Fitting an antibody to a DNA-packaging protein

The surface this antibody covers lies near the N terminus of a DNA-packaging protein. It takes in the start of the chain, an acidic loop and the helix that follows, where exposed leucines and a glycine sit among charged side chains. The binder is an antibody Fv, made of heavy (HC) and light (LC) variable domains. All structures and effects described here come from computation, with none measured by experiment.

Target sequence: MLDSIKAYLRIDGDQDDGLLSLLIESAKAYLRNAGVDESEKHLYKLAVIMIVTHWYENREQVTGSTPRNLPLGIKSIILQMGLGE

Starting antibody: VH: QVQLVQSGAEVKKPGASVKVSCKAFGYTFTSGRVHWVRQAPGQGLEWVGWIRLSDGKTKYAQKFQGRVTMTRDTSISTAYMELSRLRSDDTAVYYCARGYTEDTVYFFAVWGQGTMVTVSS VL: DIQMTQSPSSVSASVGDRVTIACRASQDISRLLNWYQQRPGKAPQLLIYANNLLQSGVPSRFSGSGSGTDFTLTINSLQPEDFATYYCQQFNKSPLTFGGGTKLEIK

Predicted complex (target, then binder):
């Protein structure tokens, strides 16, 4: 997943791999706490990418103790996944 | 249940090469990164580099560039580190390590038992 | 390269004590820092990741704090099994670098 997110963000190198790795795990934890387990489904991967992209673009907020902002549409995507389909 | 098992201790002369293996058990050896970290006797930990399992891409600490080669064989779930032109200050325990998941690329949650490499004249 | 400086290099303490170990980065690493415990003759073990998140199975007497350049590992109510060397590790930039270690001796 790291490489896909780097492609979306147009990141050309390894300098942010540590931050991105942490953001990916944070996004997965966020989704798990919202009742969405990790999967290979395209909608799950899209949700992770959306959250990580948002946090990365606002990384001053993420480097604080608690990321608070979510991208538009993520709550709708989480609801769709939580309904089992 | 994830486990990394390394090859046995090696004694080498200066100028020789050593190849250490790291065999994985309990997970699919197709993604994520394997890191190599060394520790000289009585000293701290020093990062050597990583290999990405999906495509074999490597990154080495500058100090080892040109002397270290990392490879992997996914068919037998094994990573390798080869260090050439050995010097006495390469005497250390060499560890392989990895993250808990394929995306935890820098969180060394799983470590091999270590391989002692002794370089003596 | 980011230099990681640990202090003290060793500390002697009694069971039940509160011990703190400091780690300083040569530049801002945000919270991109891990702590490892290494018992004598054993491989290191991940203790805390991302400054303050406990690895699964790690007792709650361990905690991490800090941000930017200054970080602290705290052990509340020290136990005999906590005799080990502790390392910080930054993961902000390659090459990954470790602190020099803090040896904790149980009196």
């Amino acid at each position: 997943m790291l490489d896909s997110i780097k492609a979306y963000l147009r990141i050309d190198g390894d300098q942010d791999d540590g931050l991105l790795s942490l953001l990916i795990e944070s996004a997965k934890a966020y989704l798990r706490n919202a009742g969405v387990d990790e999967s290979e489904k395209h909608l799950y991967k899209l949700a992770v990418i959306m959250i990580v992209t948002h946090w990365y673009e606002n990384r001053e907020q993420v480097t604080g103790s608690t990321p608070r902002n979510l991208p538009l549409g993520i709550k709708s995507i989480i609801l769709q996944m939580g309904l089992g389909e | 249940q994830v486990q990394l098992v390394q090859s046995g201790a090696e004694v080498k002369k200066p100028g020789a090469s050593v190849k250490v293996s790291c065999k994985a058990f309990g997970y699919t050896f197709t993604s994520g990164r394997v890191h190599w970290v060394r520790q000289a006797p009585g000293q701290g930990l020093e990062w050597v580099g990583w290999i990405r399992l999906s495509d074999g891409k490597t990154k080495y600490a500058q100090k080892f560039q040109g002397r270290v080669t990392m490879t992997r064989d996914t068919s037998i779930s094994t990573a390798y580190m080869e260090l050439s032109r050995l010097r006495s200050d390469d005497t250390a325990v060499y560890y392989c390590a990895r993250g808990y998941t394929e995306d935890t690329v820098y969180f060394f949650a799983v470590w091999g038992q270590g391989t002692m490499v002794t370089v003596s004249s | 390269d980011i230099q990681m400086t640990q202090s003290p290099s060793s500390v002697s303490a009694s069971v039940g004590d509160r011990v703190t170990i400091a780690c300083r980065a040569s530049q801002d690493i945000s919270r991109l820092l891990n702590w490892y415990q290494q018992r004598p003759g054993k491989a290191p073990q991940l203790l805390i990741y991302a400054n303050n998140l406990l690895q699964s199975g790690v007792p709650s007497r361990f905690s991490g704090s800090g941000s930017g350049t200054d970080f602290t590992l705290t052990i509340n109510s020290l136990q005999p099994e906590d005799f080990a060397t502790y390392y910080c590790q930054q993961f902000n930039k390659s090459p990954l670098t470790f602190g020099g270690g803090t040896k904790l001796e149980i009196k």

Numbering is sequential along each chain and follows no antibody scheme. Antibody residues carry HC or LC, and unprefixed residues belong to the target. Each mutant is made from, and compared with, the best design so far, called the parent.

At the start, HC R33, HC R52 and HC K57 form salt bridges with D17, D3 and D14, respectively. The third heavy-chain binding loop, CDR-H3, stretches from the target's N terminus across the helix, while the light chain rests mainly on G18, L19 and L22.

The first mutant, LC A50F, puts an aromatic ring in place of a methyl group that lies against L22. Predicted binding is weaker. The model cannot place the mutant reliably, so there are no new contacts to read, but the space beside L22 may be too tight for phenylalanine.

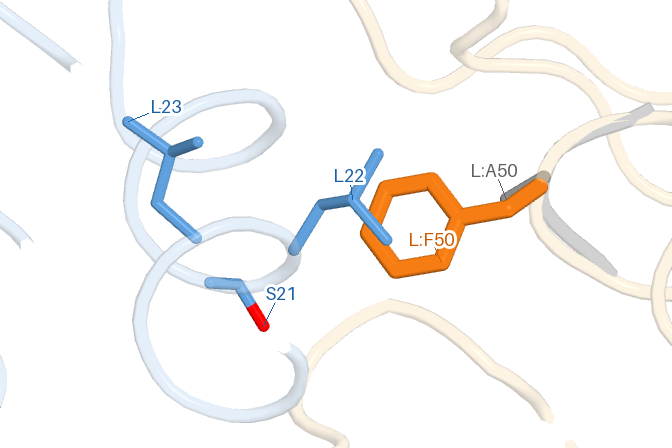
LC A50F is overlaid on the parent's pose, with the old side chain in gray, the new one in orange and target residues S21, L22 and L23 in blue. These views use one predicted model apiece and draw its polar contacts as dashes; some don't hold up in repeat predictions, and the text doesn't count them.

HC D103K/V105H/Y106T rewrites much of CDR-H3. HC D103 forms a salt bridge with K28, hydrogen bonds to the backbone of M1 and L2, and touches I24. HC V105 leans on L2, and HC Y106 covers D17 and G18. This mutant is far less likely to bind, by the model, and has no dependable pose. A lysine facing K28 would turn attraction into repulsion, though any of the three substitutions could contribute.

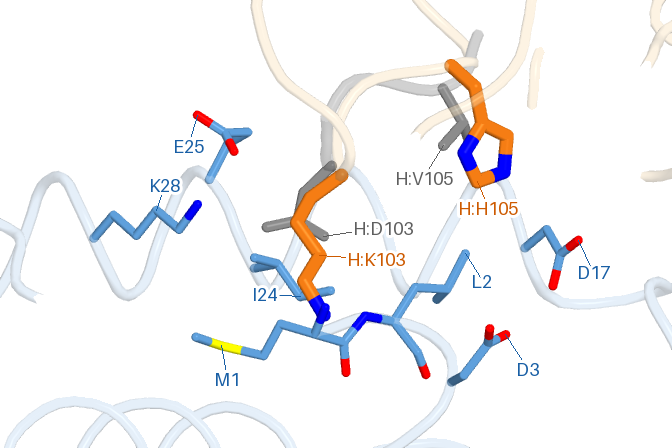
HC D103K and HC V105H are overlaid on the parent's pose near M1, L2, D17, I24 and K28.

Next comes HC E102M/T104K with LC F91Y. HC E102 grazes M1, HC T104 rests against E25, and LC F91 lies over G18. The combination is predicted to be strongly deleterious, and its binding geometry is unresolved. Lysine near E25 looks attractive on paper, but a possible charge pair is not enough to carry this set.

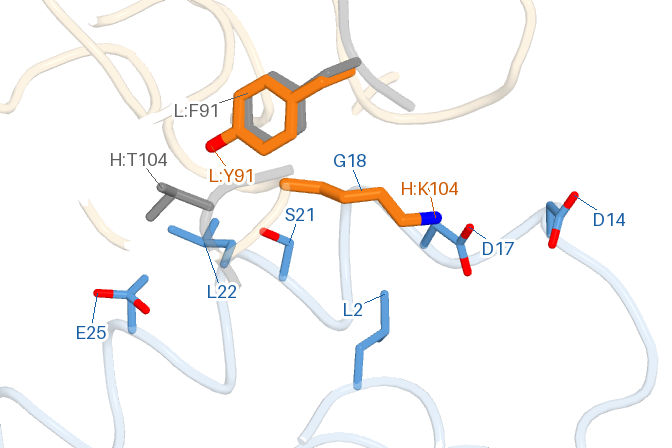
HC T104K and LC F91Y are shown on the parent's pose with G18, S21, L22 and E25.

In HC K59R/V105N, the original lysine only brushes D14, while the valine touches L2 and uses its backbone to hydrogen bond with S21. The pair is predicted to be neutral. HC R59 gains a salt bridge to D14 and HC N105 stays against L2, but CDR-H3 loses its backbone bonds to S21. These and other small gains and losses appear to cancel, and the parent is kept.

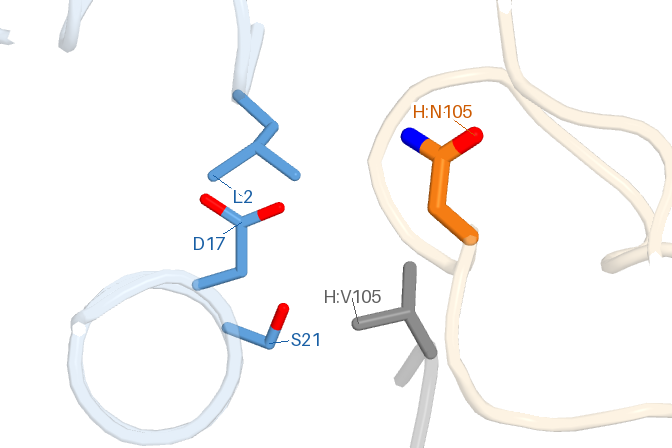
HC V105N is shown beside L2, D17 and S21.

HC E102D/D103S with LC R31D shortens the glutamate near M1, removes the charge paired with K28, and reverses a charge that skims T63, G64 and S65. Together they are expected to reduce affinity. No trustworthy pose emerges, although losing the K28 salt bridge is a plausible cost.

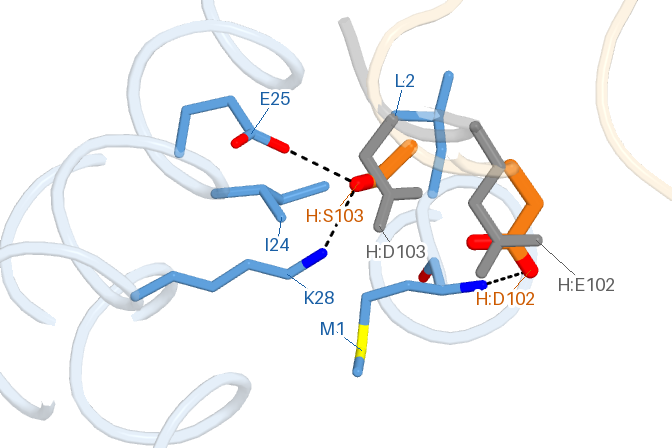
HC E102D/D103S appears with M1, L2, I24, E25 and K28.

HC E102D alone takes one methylene from the side chain that lightly touches M1. Predicted binding is essentially unchanged, and the parent stays. The aspartate makes no lasting contact, so this position seems to contribute little here. That points toward HC D103S or LC R31D as the trouble in the previous mutant.

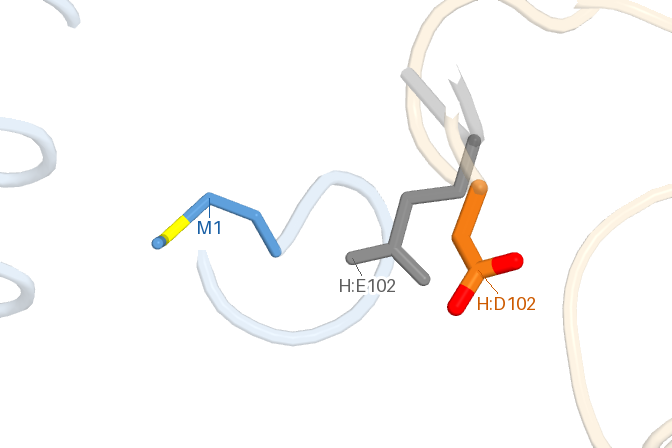
HC E102D is shown next to M1.

LC A50Y returns to the alanine against L22, this time with tyrosine. It is predicted to weaken binding greatly, and the model finds no convincing placement. With both aromatic replacements faring poorly, crowding is the simplest inference.

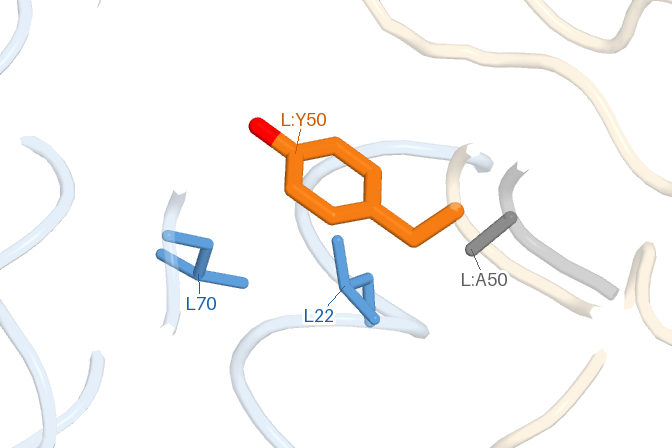
LC A50Y is drawn with L22 and L70.

HC D103M with LC K93Y replaces the aspartate linking K28 to the N terminus, along with a lysine that has no persistent target contact. By the model, this mutant is less likely to bind. Its pose is uncertain, but methionine cannot reproduce the salt bridge or hydrogen bonds of a carboxylate, which makes HC D103M the likelier cause.

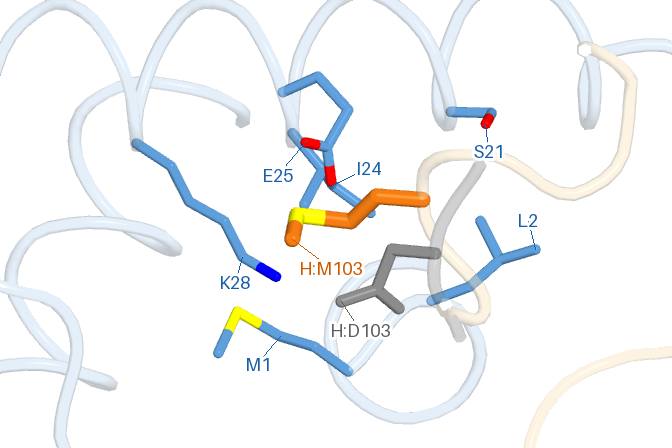
HC D103M is superimposed on the parent's pose among M1, L2, S21, I24 and K28.

HC D103E/F107G lengthens that same acid and removes the ring that sits on L22. Predicted binding is much weaker, with no reliable structure to inspect. Glycine gives up nonpolar contact and can loosen a loop, while glutamate may hold its charge in the wrong place. The two effects cannot be separated.

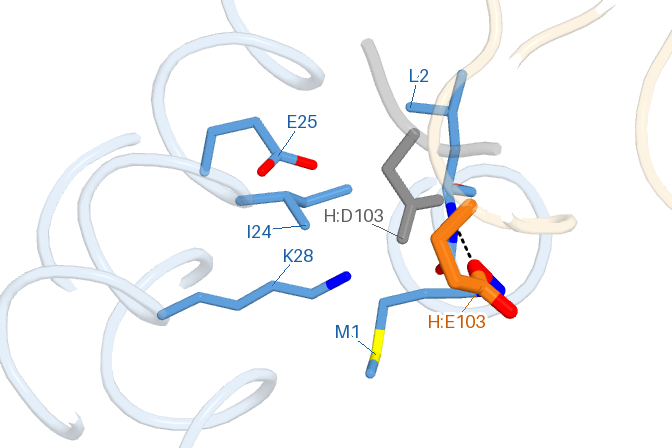
HC D103E is shown with M1, L2, I24, E25 and K28.

HC T101A with LC F91M changes a threonine at the fringe of E25 and the phenylalanine over G18. The pair is predicted to be deleterious, and the model does not settle on a pose. Glycine leaves a flat patch on a helix, which a ring may cover better than flexible methionine does, though neither substitution is tested alone.

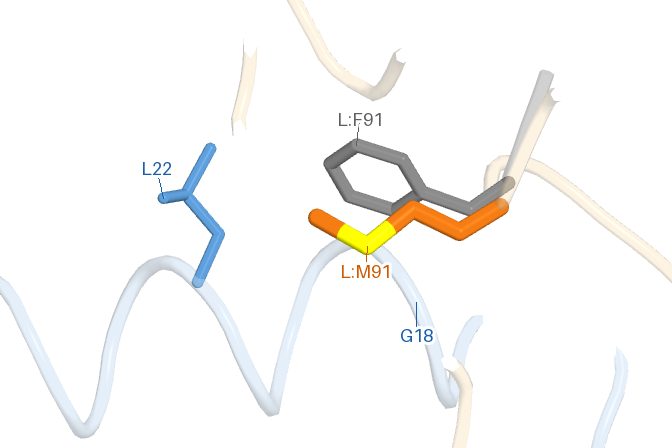
LC F91M is shown beside G18 and L22.

HC R33Y/E102D/Y106F replaces the arginine paired with D17, shortens the glutamate near M1, and takes the hydroxyl off the ring covering D17 and G18. This set is expected to lower affinity. Without a dependable pose the cause is open, but altering two neighbors of D17 at once may leave that acid poorly satisfied.

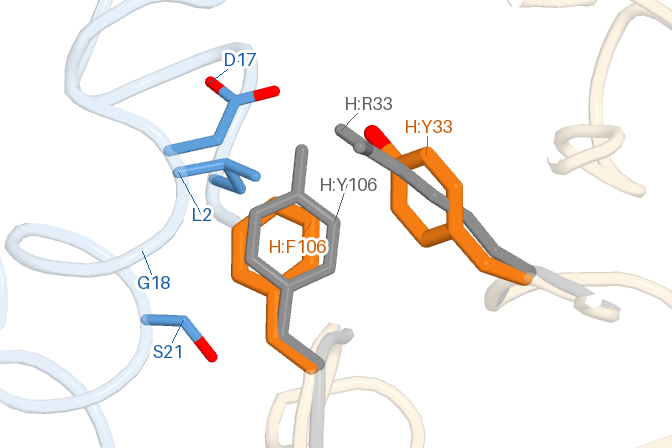
HC R33Y/Y106F is overlaid on the parent's pose with L2, D17, G18 and S21.

LC L32F enlarges the leucine that rests against L19. The model rates it less likely to bind and cannot position it with confidence. A rigid, bulkier side chain may keep the light chain from seating on the helix.

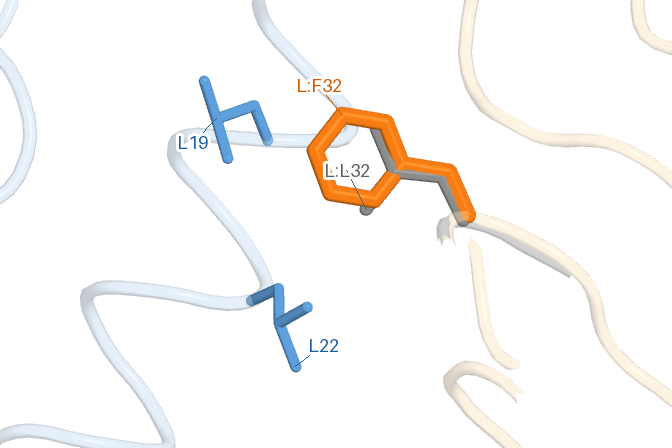
LC L32F is placed on the parent's pose beside L19 and L22.

LC L32A cuts the same neighbor of L19 down to a methyl group. Predicted binding is stronger, and this mutant becomes the parent. The antibody shifts, leaving LC A32 just within reach of L22. HC R33 gains a salt bridge to D3, HC K57 hydrogen bonds to the D12 backbone, and HC E102 settles against M1, while CDR-H3 gives up hydrogen bonds to L2 and S21. Since alanine itself touches so little, the benefit probably comes from letting the whole interface reseat.

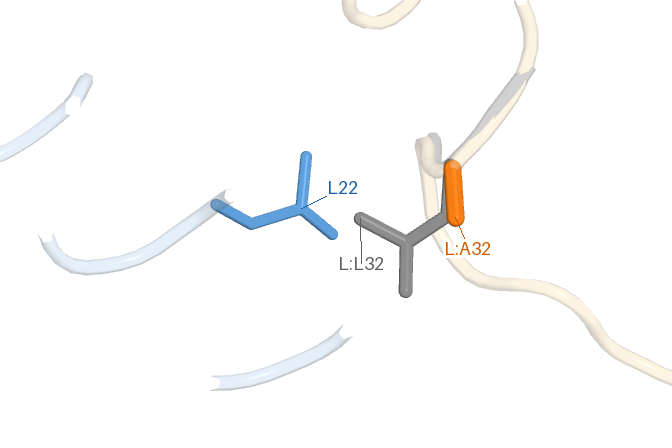
LC L32A is shown near L22, with the previous antibody superimposed on the new pose.

HC F107Y adds a hydroxyl to a ring that, in the shifted parent, lies against E25. The substitution is predicted to be neutral and is not kept. Tyrosine preserves the contact and adds a hydrogen bond to E25, which may only repay the cost of taking both polar groups out of water.

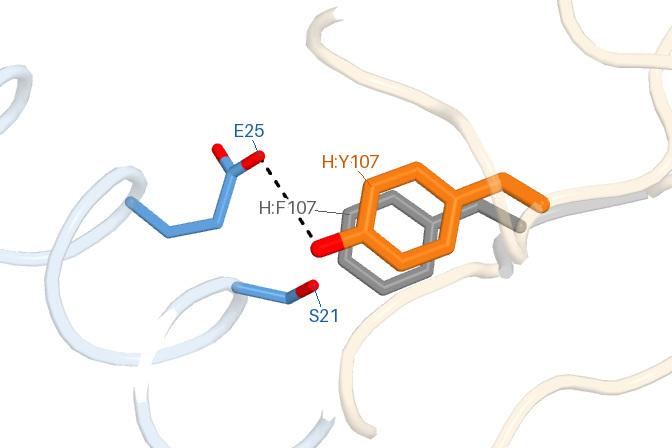
HC F107Y is drawn with S21 and E25.

HC R33Y/F107Y combines that change beside E25 with replacement of an arginine that now bridges D3 and D17 but also sits close to the positive K6. The pair is expected to enhance affinity and is carried forward. HC Y33 lies against D3 and hydrogen bonds to it, HC Y107 again bonds to E25, and HC E102 loses a bond to the M1 backbone. Because HC F107Y alone is neutral, HC R33Y appears to make the difference, by itself or with its partner, perhaps by relieving repulsion from K6. Its earlier, unfavorable appearance came with different companions and before the shift.

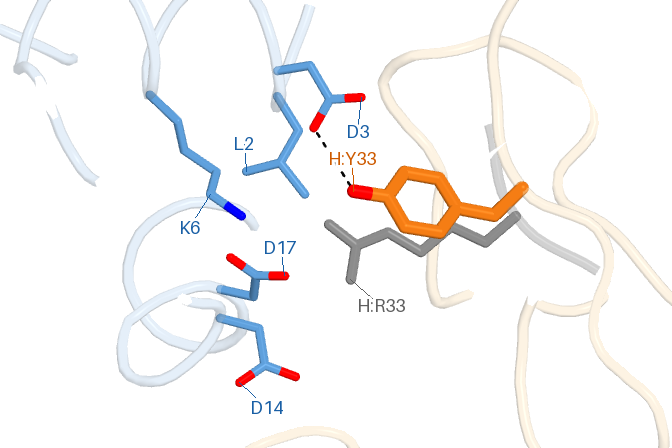
HC R33Y is shown among L2, D3, K6, D14 and D17.

HC W50H puts a smaller, more polar ring in place of a tryptophan that makes only glancing contact with D14. It is predicted to weaken binding sharply, and no reliable pose results. So slight a contact does not explain the loss; the tryptophan may instead support the neighboring antibody loops.

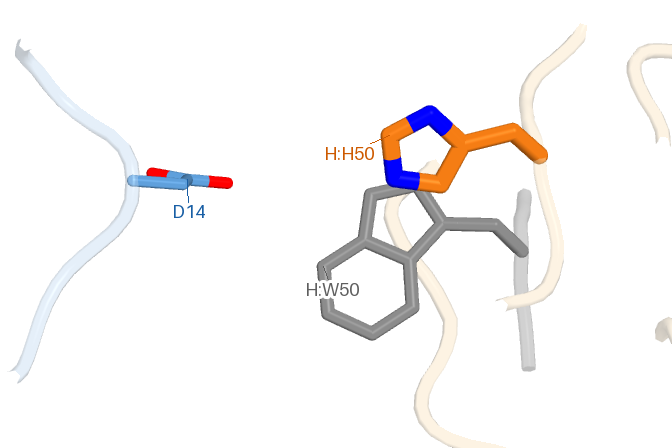
HC W50H is shown next to D14.

HC E102D/V105S with LC S30R changes a glutamate now paired with K45, the valine on L2, and a serine that grazes L22. The combination is predicted to be beneficial and becomes the parent. HC D102 hydrogen bonds to the backbone of M1, L2 and D3, despite the nearby negative charge of D3, and LC R30 lies along L19 and L22. HC S105 has no stable target contact. Elsewhere, HC Y33 switches from D3 to D17, HC W50 closes on D14, and HC R52 loses its salt bridge to D3.

Aspartate is well suited to capping the exposed backbone amides at the start of a helix. HC E102D was neutral in the starting antibody, so the earlier changes or the smaller HC S105 may be what lets it reach them. No single substitution can take the credit.

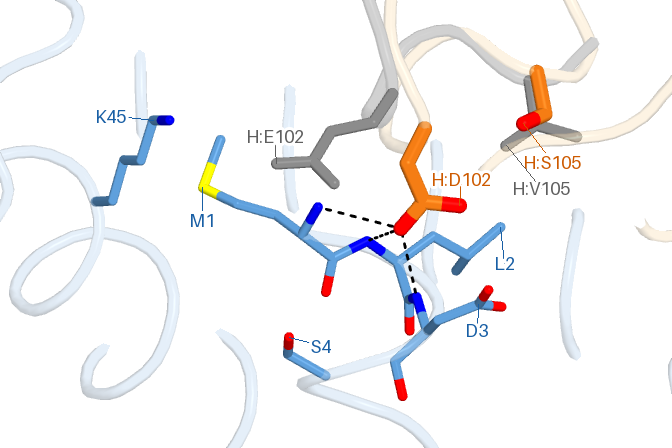
HC E102D/V105S is shown with M1, L2, D3, S4 and K45.

This last mutant is the best design overall, carrying HC R33Y/E102D/V105S/F107Y and LC S30R/L32A. Its predicted binding is far stronger than that of the starting antibody, although confidence in the modelled interface is only moderate.

Final antibody: VH: QVQLVQSGAEVKKPGASVKVSCKAFGYTFTSGYVHWVRQAPGQGLEWVGWIRLSDGKTKYAQKFQGRVTMTRDTSISTAYMELSRLRSDDTAVYYCARGYTDDTSYYFAVWGQGTMVTVSS VL: DIQMTQSPSSVSASVGDRVTIACRASQDIRRALNWYQQRPGKAPQLLIYANNLLQSGVPSRFSGSGSGTDFTLTINSLQPEDFATYYCQQFNKSPLTFGGGTKLEIK

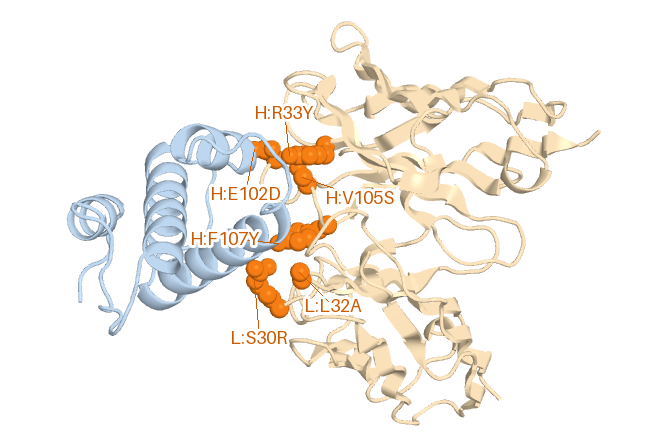
The whole final complex shows the target in pale blue and the antibody in pale orange, with side chains that differ from the start as orange spheres.

For this target, the predictions favor short acidic side chains in CDR-H3, with HC D102 at the N-terminal backbone and HC D103 paired with K28. They favor tyrosines that hydrogen bond to the acids of the helix: HC Y33 and HC Y106 at D17, and HC Y107 at E25. The acidic loop is met by the large ring of HC W50 and the positive HC K59 at D14, with HC K57 bonding to the D12 backbone. Over G18, L19 and L22, the preferred light chain combines the ring of LC F91 and the long side chain of LC R30 with small residues at LC 32 and LC 50.

The clearest things to avoid are aromatic bulk at those two small positions and histidine in place of HC W50. Every mutant that replaces HC D103, HC Y106 or LC F91 also has weaker predicted binding, so these are worth keeping, though each was changed only alongside other residues.